# Shaping an antibody interface against YdbL

The target is YdbL, a probable chaperone-like protein from Escherichia coli: LTLDEARTQGRVGETFYGYLVALKTDAETEKLVADINAERKASYQQLAKQNNVSVDDIAKLAGQKLVARAKPGEYVQGINGKWVRKF

The starting binder is an antibody Fv: VH: QVQLVQSGAEVKKPGSSVKVSCKASGGTLYKYEVSWVRQAPGQGLEYLGYIIAIHGAINYNEKFKGRVTITADKSTSTAYMELSSLRSEDTAVYYCARYDSGYDGSDPDKIVWGQGTMVTVSS VL: DVVMTQSPLSLPVTLGQPASISCRSSQSLDSVFGGIQLNWFQQRPGQSPRRLIYKVSNRASGVPDRFSGSGSGTDFTLKISRVEAEDVGVYYCMQDHVLGLTFGQGTKLEIK

Predicted starting complex, target first:
């Protein structure tokens, strides 16, 4: 299972905080999300050190960009915290 | 079709500031990522930063932090880039670019570019 | 910062012949954000840049099929199967890491 496949199938959603959420409870989806979020966290930690900012600040910048660029049919977290399917 | 129309060419003295505008025609900028890129004469492209106004998200290339300010005005569908403490090496064509979403008839795989604004810094 | 290095920087090509431009990144561009964000731009003389290829190998809308992209990790390639007169210009690779953008130096394609 790839991230692009999971996005297209509605199995995952992007958050404003830079991390994926599993929208399905099957083991394959949950493993994908856990693996990707661990790698994202490591990337954010490195960039946070390089830019002298918090990890959360970097992750939020990434999340805002990812949500803005999501394709039609993909799920993103809305400003109110609810899940929205992009039109 | 969305078009990005930028303000006209400017000639500036070292130490001054310039503010370049980028107005969407036939669309809006508020819900889109808008990036700023420049190109010095005979040189390559250089990224300055971006804004996603609806999310309140702004980020700058570290090289330009402290000198660049990127803003947007929802009511006029206009984004701005202001560069302060100008030097001769800031002479360049400045571009704005909007990532499309596809929801308004735009192609989500395409970036819409402004026509460029020449800024010349000379003593 | 991720450094993007293009080769060649100058590429004279005979009309109708293939062309190939290489782009190397200083670190892997493998991505957990939705594919490798490696782009190719064309800038024709006197014009704004235009995206040709996104996510390594996807042609942007309206881009002729003679343009193709490939690569992974740190090594990426733009190919033009048959160069036409309208292909004259400077070609840039660009990595679009969510937290930072960098362009290659550019490759000037000319008809010899």
């Amino acid at each position: 299972l790839t991230l692009d496949e999971a996005r297209t199938q509605g199995r995952v959603g992007e958050t404003f905080y830079g991390y994926l959420v599993a929208l399905k409870t099957d083991a394959e989806t949950e493993k994908l999300v856990a693996d990707i979020n661990a790698e994202r966290k490591a990337s954010y930690q490195q960039l946070a050190k390089q830019n002298n900012v918090s990890v959360d600040d970097i992750a939020k910048l990434a999340g805002q960009k990812l949500v803005a660029r999501a394709k039609p049919g993909e799920y993103v977290q809305g400003i109110n915290g609810k899940w929205v399917r992009k039109f | 079709q969305v078009q990005l129309v930028q303000s006209g060419a400017e000639v500036k003295k070292p130490g001054s500031s310039v503010k370049v505008s980028c107005k969407a025609s036939g669309g809006t900028l508020y819900k889109y990522e808008v990036s700023w890129v420049r190109q010095a004469p005979g040189q390559g492209l250089e990224y300055l930063g971006y804004i996603i106004a609806i999310h309140g998200a702004i980020n700058y290339n570290e090289k330009f932090k402290g000198r660049v300010t990127i803003t947007a005005d929802k009511s006029t569908s206009t984004a701005y880039m202001e560069l302060s403490s100008l030097r001769s090496e800031d002479t360049a064509v400045y571009y704005c670019a909007r990532y499309d979403s596809g929801y308004d008839g735009s192609d989500p795989d395409k970036i819409v570019w402004g026509q460029g604004t020449m800024v010349t810094v000379s003593s | 910062d991720v450094v993007m290095t293009q080769s060649p920087l100058s590429l004279p090509v005979t009309l109708g012949q293939p062309a190939s431009i290489s782009c190397r990144s200083s670190q892997s561009l493998d991505s957990v954000f939705g594919g490798i964000q490696l782009n190719w731009f064309q800038q024709r003389p006197g014009q704004s840049p235009r995206r040709l290829i996104y996510k390594v190998s996807n042609r942007a809308s309206g881009v002729p099929d003679r343009f193709s992209g490939s690569g992974s990790g740190t090594d990426f390639t733009l190919k033009i199967s048959r160069v036409e007169a309208e292909d004259v210009g400077v070609y840039y690779c660009m990595q679009d890491h969510v937290l930072g953008l960098t362009f290659g130096q550019g490759t000037k394609l000319e008809i010899k």

The site is mostly helical. It includes the positively charged K65 and R69, polar residues such as S43 and Q64, and hydrophobic ones such as L47, L61 and L66. Loops contribute F16, K71 and P72.

Binder residues carry the label VH or VL, and unlabelled residues belong to YdbL. Numbering runs sequentially along each chain, without an antibody numbering scheme. All structures and effects here are computed predictions, and real binding may differ. Each round is built on the best design so far and compared with it, and only improvements carry forward.

## The light chain loops and the base of CDR-H3

Round 1 makes the change VL F33D in CDR-L1, where the phenylalanine rests against L66 and forms a backbone hydrogen bond to R7. The predicted effect is neutral. The binder shifts, and the aspartate forms salt bridges with R7 and R40 while sitting near the like-charged E14. The new attractions may simply offset that repulsion and the lost packing.

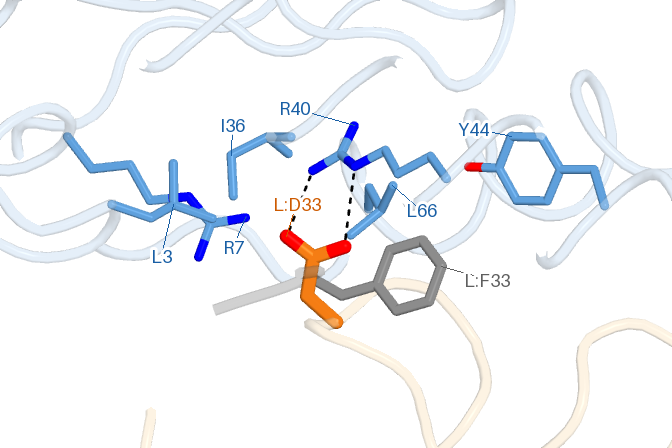
VL F33D, with the old side chain in gray, the new one in orange, and target residues including R7, R40 and L66 in blue. Dashes in these pictures mark polar contacts in a single prediction; the text counts only contacts that most of the models share.

Round 2 combines VH I111Y/VL H97D. The CDR-H3 isoleucine has no stable contact with the target, while the CDR-L3 histidine lies against L47. The predicted effect is positive, and both changes carry forward. The tyrosine just grazes R69, and the aspartate makes a backbone hydrogen bond to K65. VH H55 also gains a hydrogen bond to the Q64 backbone. An extra acid plausibly suits this basic patch, but neither change can be credited separately.

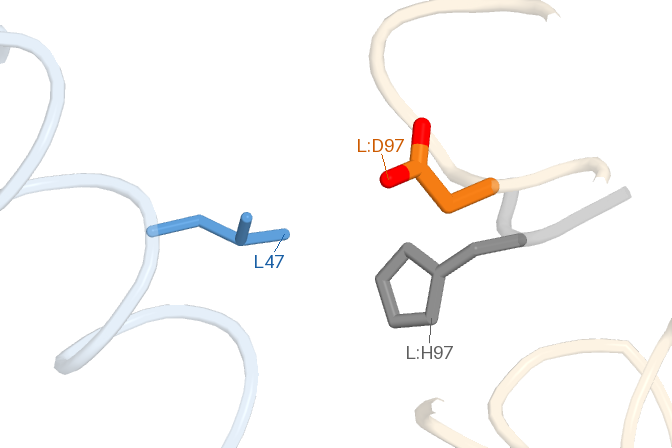
VL H97D, shown with target residue L47.

## CDR-H2 and the contacts along the helices

Round 3 tries VH H55F/VL V32I. The CDR-H2 histidine touches F16, Q64, V67 and A68 and hydrogen-bonds to the Q64 backbone, and the CDR-L1 valine meets Y44. The predicted effect is probably negative. In a shifted pose, the phenylalanine lacks the hydrogen bond and the A68 contact, and the isoleucine sits against E39 and R40. Either change, or their combination, could be responsible.

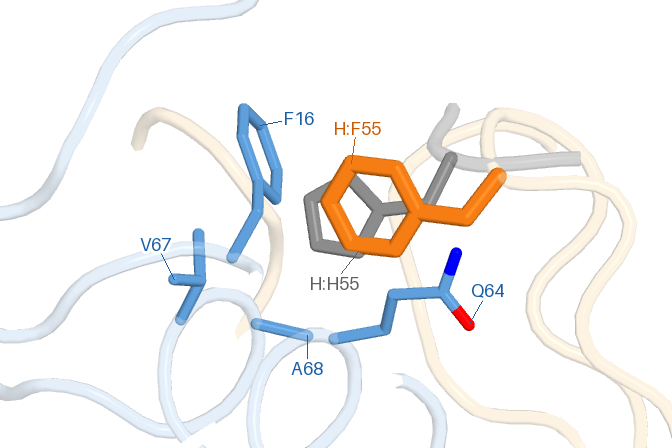
VH H55F beside F16, Q64, V67 and A68.

Round 4 enlarges two valines with VL V32I/V98I. The first touches Y44, and the second, in CDR-L3, nestles among L47, L61 and A62. The pair has a neutral predicted effect. VL I32 stays on Y44, while VL I98 keeps the valine's partners and adds Y44 and I58. This hydrophobic patch seems to have room for another carbon, though any benefit may be offset by contacts lost in CDR-H2.

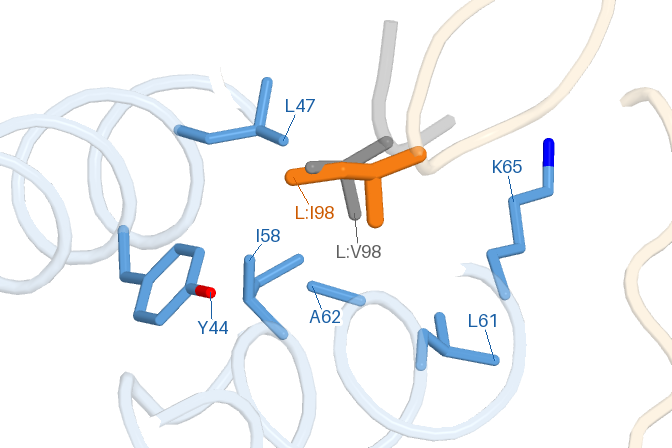
VL V98I among Y44, L47, I58, L61, A62 and K65.

In round 5, VH A57N replaces a CDR-H2 alanine that leans on Q64. The predicted effect is neutral. Asparagine keeps that contact and adds a hydrogen bond to Q64, while VH I52 loses its contact with the same residue. A new hydrogen bond often gains little, because both partners must give up bonds to water, and that may apply here.

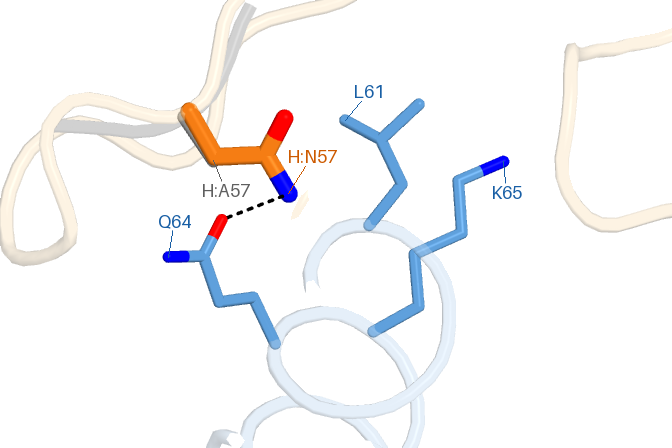
VH A57N near L61, Q64 and K65.

## Around K65 and R69

Round 6 pairs VH E33T/VL V98E. The CDR-H1 glutamate forms salt bridges with K65 and R69, and the valine contacts L47, L61 and A62. The predicted effect is strongly negative. The binder can no longer be placed reliably, so there are no new contacts to interpret. Removing an acid from two basic partners and putting a charge into a hydrophobic patch could each be costly.

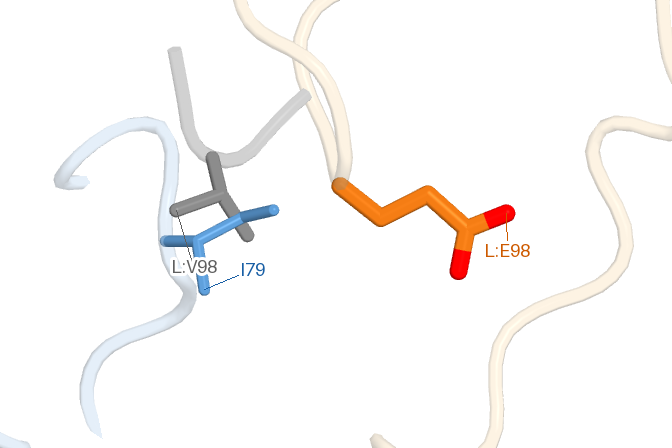
VL V98E with target residue I79, the old binder overlaid on the new pose.

Round 7 brings VH G102F/VL D96Q. The CDR-H3 glycine only brushes P72, while the CDR-L3 aspartate pairs with K65 and R69. Here too the predicted effect is large and negative. The pose moves, with the phenylalanine against K65, L66 and R69 and the glutamine left without a stable partner. VH E33 also loses its bridge to R69. Added bulk, lost charge or both may disrupt the charge pairing.

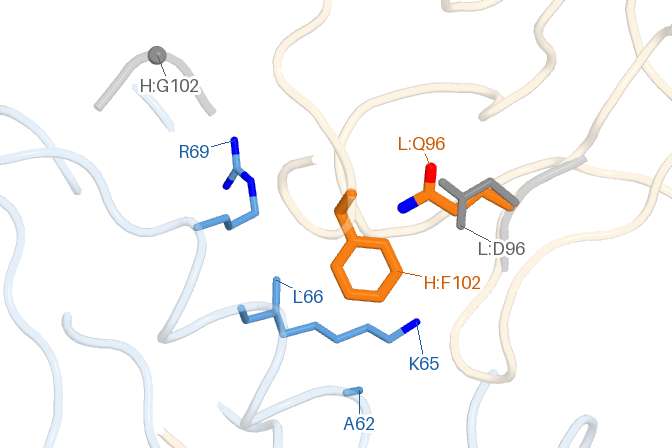
VH G102F/VL D96Q with A62, K65, L66 and R69, the old binder overlaid on the new pose.

## CDR-H2 and CDR-L1

Round 8 makes VH H55F alone, replacing the histidine that touches F16, V67 and A68 and both contacts and hydrogen-bonds to Q64. The predicted effect is neutral. Phenylalanine retains F16, Q64 and V67, suggesting that another flat ring can serve without the hydrogen bond. This change by itself therefore does not explain round 3.

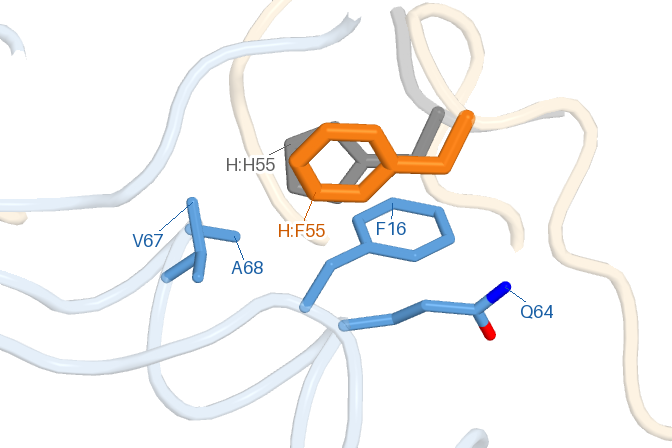
The single change VH H55F, with F16, Q64, V67 and A68.

Round 9 introduces VL I36K at a CDR-L1 position with no lasting target contact. Its predicted effect is neutral as well. The lysine finds no partner either, which probably explains the tolerance. Elsewhere, VL F33 gains contact with R69 and VL D96 loses its bridge to K65.

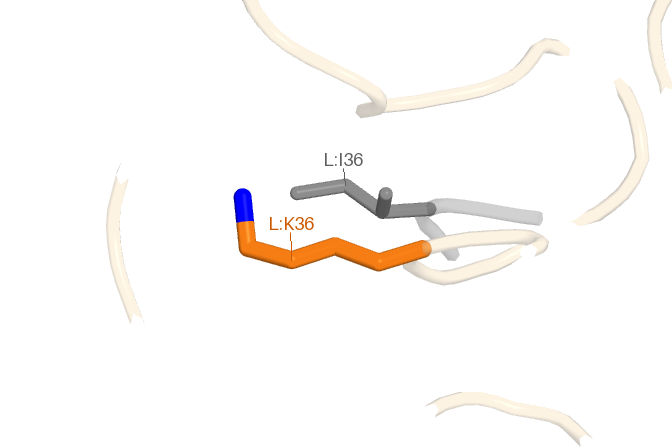
VL I36K, with no target residue near enough to draw.

In round 10, VL D30S replaces a CDR-L1 aspartate that only skims S43. The predicted effect is again neutral. Serine makes the same marginal contact, and other contacts are both gained and lost across the interface. Simply removing this charge appears to offer little.

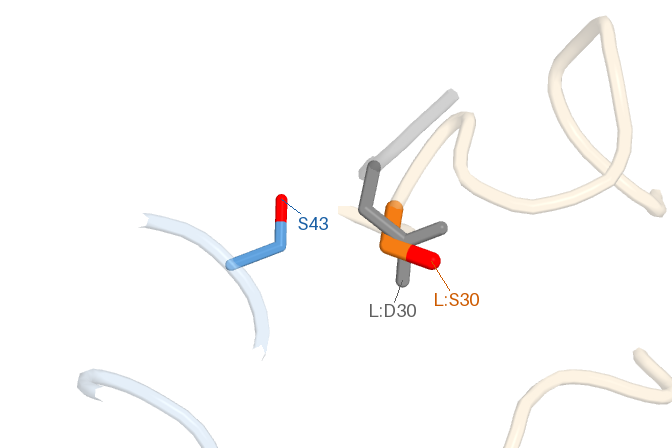
VL D30S next to S43.

## CDR-H3 facing R69 and K71

Round 11 makes VH D109P, replacing an aspartate that forms a salt bridge with K71. The predicted effect is positive, making this the best design so far. Proline has no stable target contact, but VH S101 gains a hydrogen bond to the R69 backbone, and VL K55 no longer sits close to the like-charged K71. Proline restricts the backbone, so it may hold CDR-H3 in a shape worth more than the lost bridge.

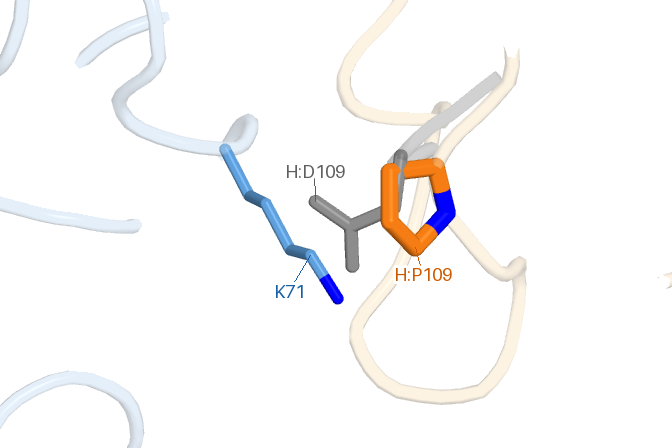
VH D109P, shown with K71.

Round 12 tries VH Y99E, where the tyrosine lies against R69. A strongly negative predicted effect follows. The glutamate does form a salt bridge with R69, but VH S101 and VH H55 lose their hydrogen bonds to the target backbone. Aromatic rings make good partners for arginine's flat, charged group, and this one may provide support that another acid cannot.

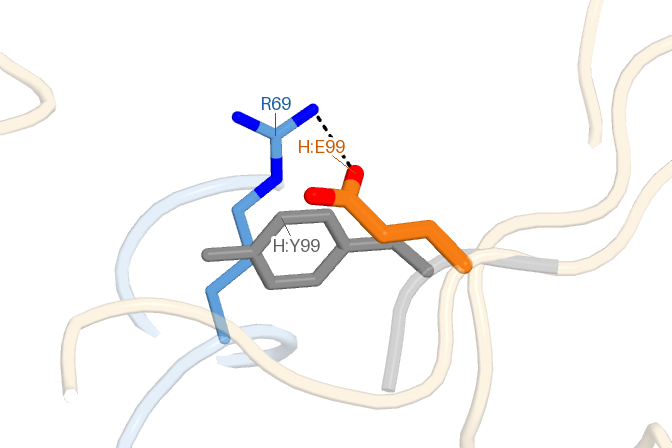
VH Y99E beside R69.

## The helical surface from S43 to A68

Round 13 makes VL D30N, at an aspartate in glancing contact with S43 and L47. The predicted effect is slightly positive, and the change is kept. Asparagine settles against S43, VL L99 gains N51 and I58, and VH I52 regains Q64. Since serine brought no gain earlier, the benefit may come from being neutral while keeping aspartate's shape.

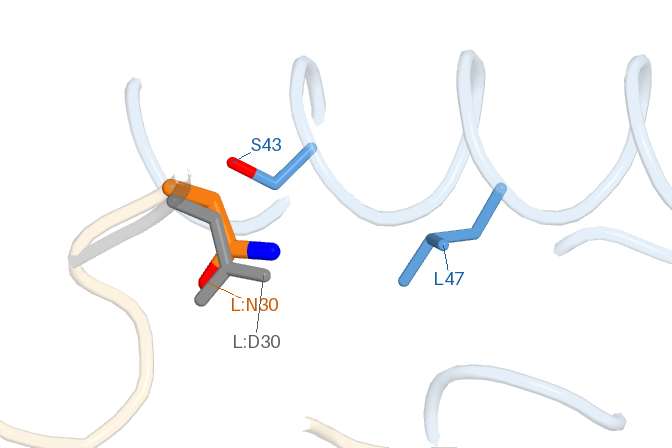
VL D30N near S43 and L47.

In round 14, VL F33Q replaces the ring that now rests on K65 and L66. The predicted effect is probably negative. Glutamine reaches both residues, but a polar amide may cover them less well, and the contacts of VH I52 with Q64 and VL L99 with I58 disappear. Aspartate was tolerated here in round 1, but in a different pose with salt bridges to compensate.

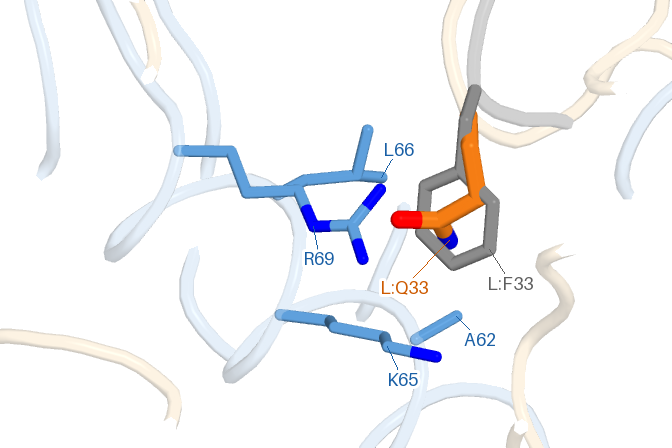
VL F33Q with A62, K65, L66 and R69.

Round 15 applies VL V98M to the valine seated against L47, L61 and A62. This has a negative predicted effect. Methionine leaves those partners for K65 and L66, adding a backbone hydrogen bond to K65, and VL V32 comes off Y44. Given the tolerance for isoleucine in round 4, the patch seems to prefer a compact, branched side chain to a long, flexible one.

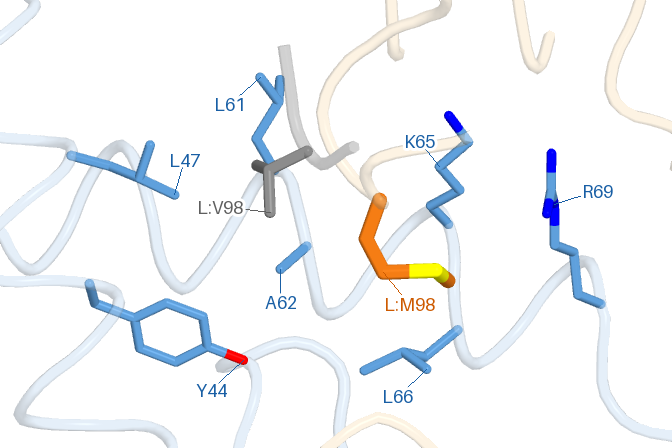
VL V98M among target residues including L47, L61, A62, K65 and L66.

Round 16 combines VH H55E/VL V32Q. The histidine contacts F16, Q64, V67 and A68, hydrogen-bonding to both the backbone and side chain of Q64, and the valine touches Y44. The predicted effect is negative. Glutamate still touches F16 and Q64 but loses V67 and trades the Q64 hydrogen bonds for one to the A68 backbone. Glutamine contacts R40 and Y44 and bonds to S43. Reduced packing in CDR-H2 may contribute, though the two changes cannot be separated.

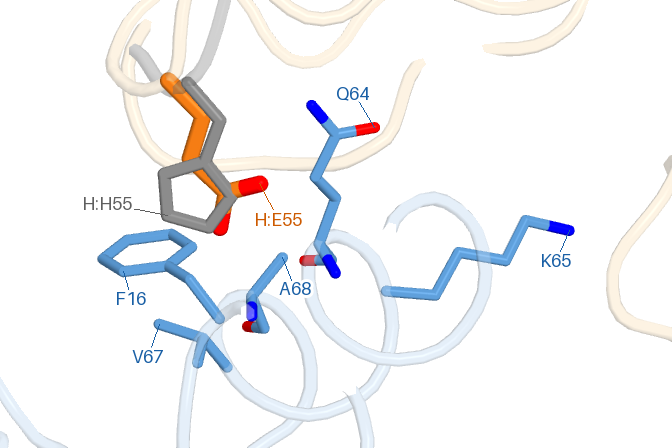
VH H55E with F16, Q64, K65, V67 and A68.

## The heavy chain loops and their neighbors

Round 17 makes VH D104S in CDR-H3, where the aspartate only just reaches K71. The predicted effect is neutral. Serine forms a backbone hydrogen bond to K71, while VL L99 loses N51 and I58 amid other small rearrangements. As in round 11, an acid near K71 seems dispensable.

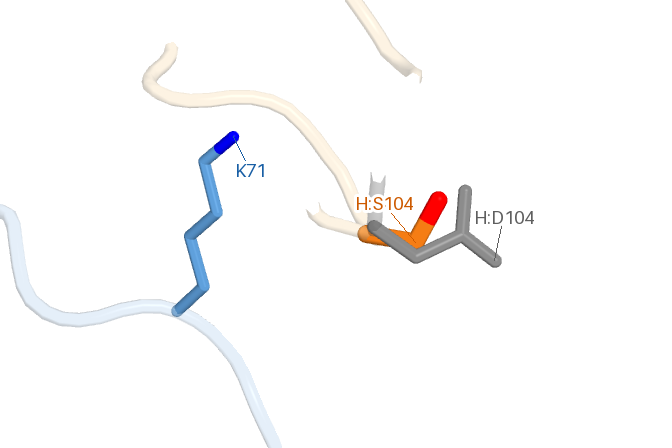
VH D104S beside K71.

Round 18 tests VH E33Q, at the glutamate that lies against K65 and forms salt bridges with K65 and R69. The predicted effect is strongly negative. Glutamine manages only a hydrogen bond to R69, and CDR-H2 loses contacts with K65 and F16. Because the two side chains are nearly the same size and shape, this single change points to the charge as the important feature.

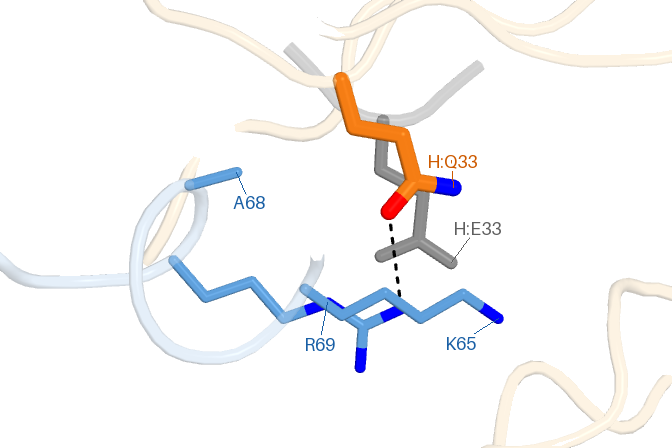
VH E33Q with K65, A68 and R69.

Round 19 brings VH H55I/VL F33V. The histidine covers F16, Q64, V67 and A68 and hydrogen-bonds to Q64, while the phenylalanine covers K65 and L66. Together the changes have a large negative predicted effect. Isoleucine keeps only its packing with F16 and Q64. Valine still touches K65 and L66, but VH Y50 and VH I52 both lose K65. Replacing two rings with smaller, branched groups may loosen the surrounding interface, with each one's share unknown.

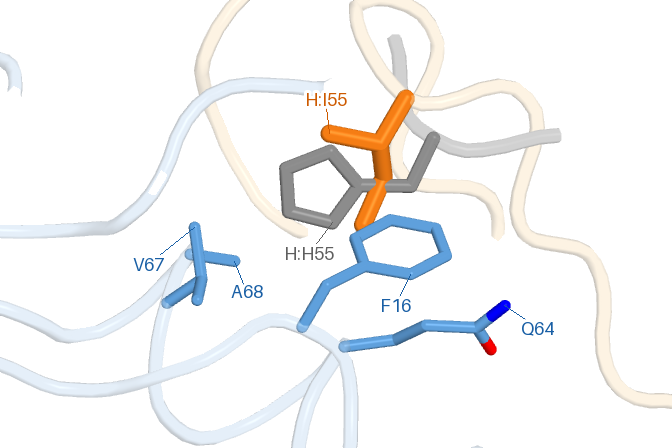
VH H55I beside F16, Q64, V67 and A68.

## What YdbL wants from a binder

The best design overall carries VH D109P/I111Y and VL D30N/H97D. Relative to the start, their combined predicted effect is strongly positive, and the interface is modelled with moderate confidence.

Its sequence is: VH: QVQLVQSGAEVKKPGSSVKVSCKASGGTLYKYEVSWVRQAPGQGLEYLGYIIAIHGAINYNEKFKGRVTITADKSTSTAYMELSSLRSEDTAVYYCARYDSGYDGSDPPKYVWGQGTMVTVSS VL: DVVMTQSPLSLPVTLGQPASISCRSSQSLNSVFGGIQLNWFQQRPGQSPRRLIYKVSNRASGVPDRFSGSGSGTDFTLKISRVEAEDVGVYYCMQDDVLGLTFGQGTKLEIK

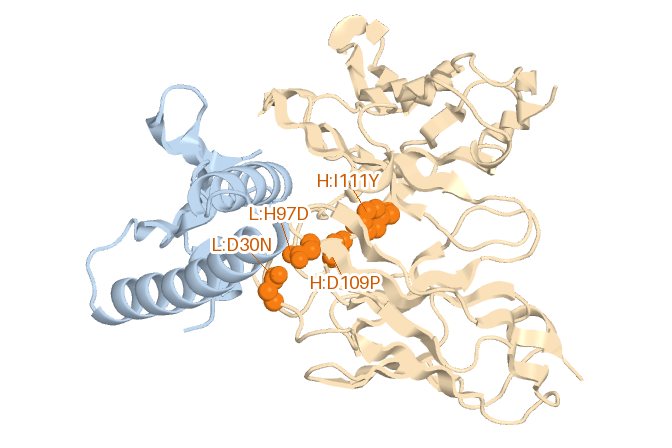
The whole final complex, with YdbL in pale blue, the binder in pale orange, and side chains that differ from the start as orange spheres.

The predictions favor acids and aromatic rings working together around K65 and R69. VH E33 and VL D96 pair with both residues, and the evidence is clearest for VH E33, where even the matching amide is very costly. VH Y99 is much better as a ring against R69 than as another acid. VL D97 and VH Y111 are favored as a pair.

Around that center, the predictions favor closely fitting shapes. VL position 98 suits valine or isoleucine against L47, L61 and A62. VH position 55 accepts histidine or phenylalanine against F16, Q64 and V67, and VL position 33 is probably best left as phenylalanine over K65 and L66. At the edges, proline is favored at VH position 109, perhaps for loop shape, and asparagine is slightly favored at VL position 30.

The predictions argue against neutralizing the central acids, placing a long or charged side chain at VL position 98, or removing the rings of VH H55 and VL F33 together, although some of that evidence comes from paired changes. They also give little reason to add a hydrogen bond or salt bridge for its own sake, especially when it displaces existing packing.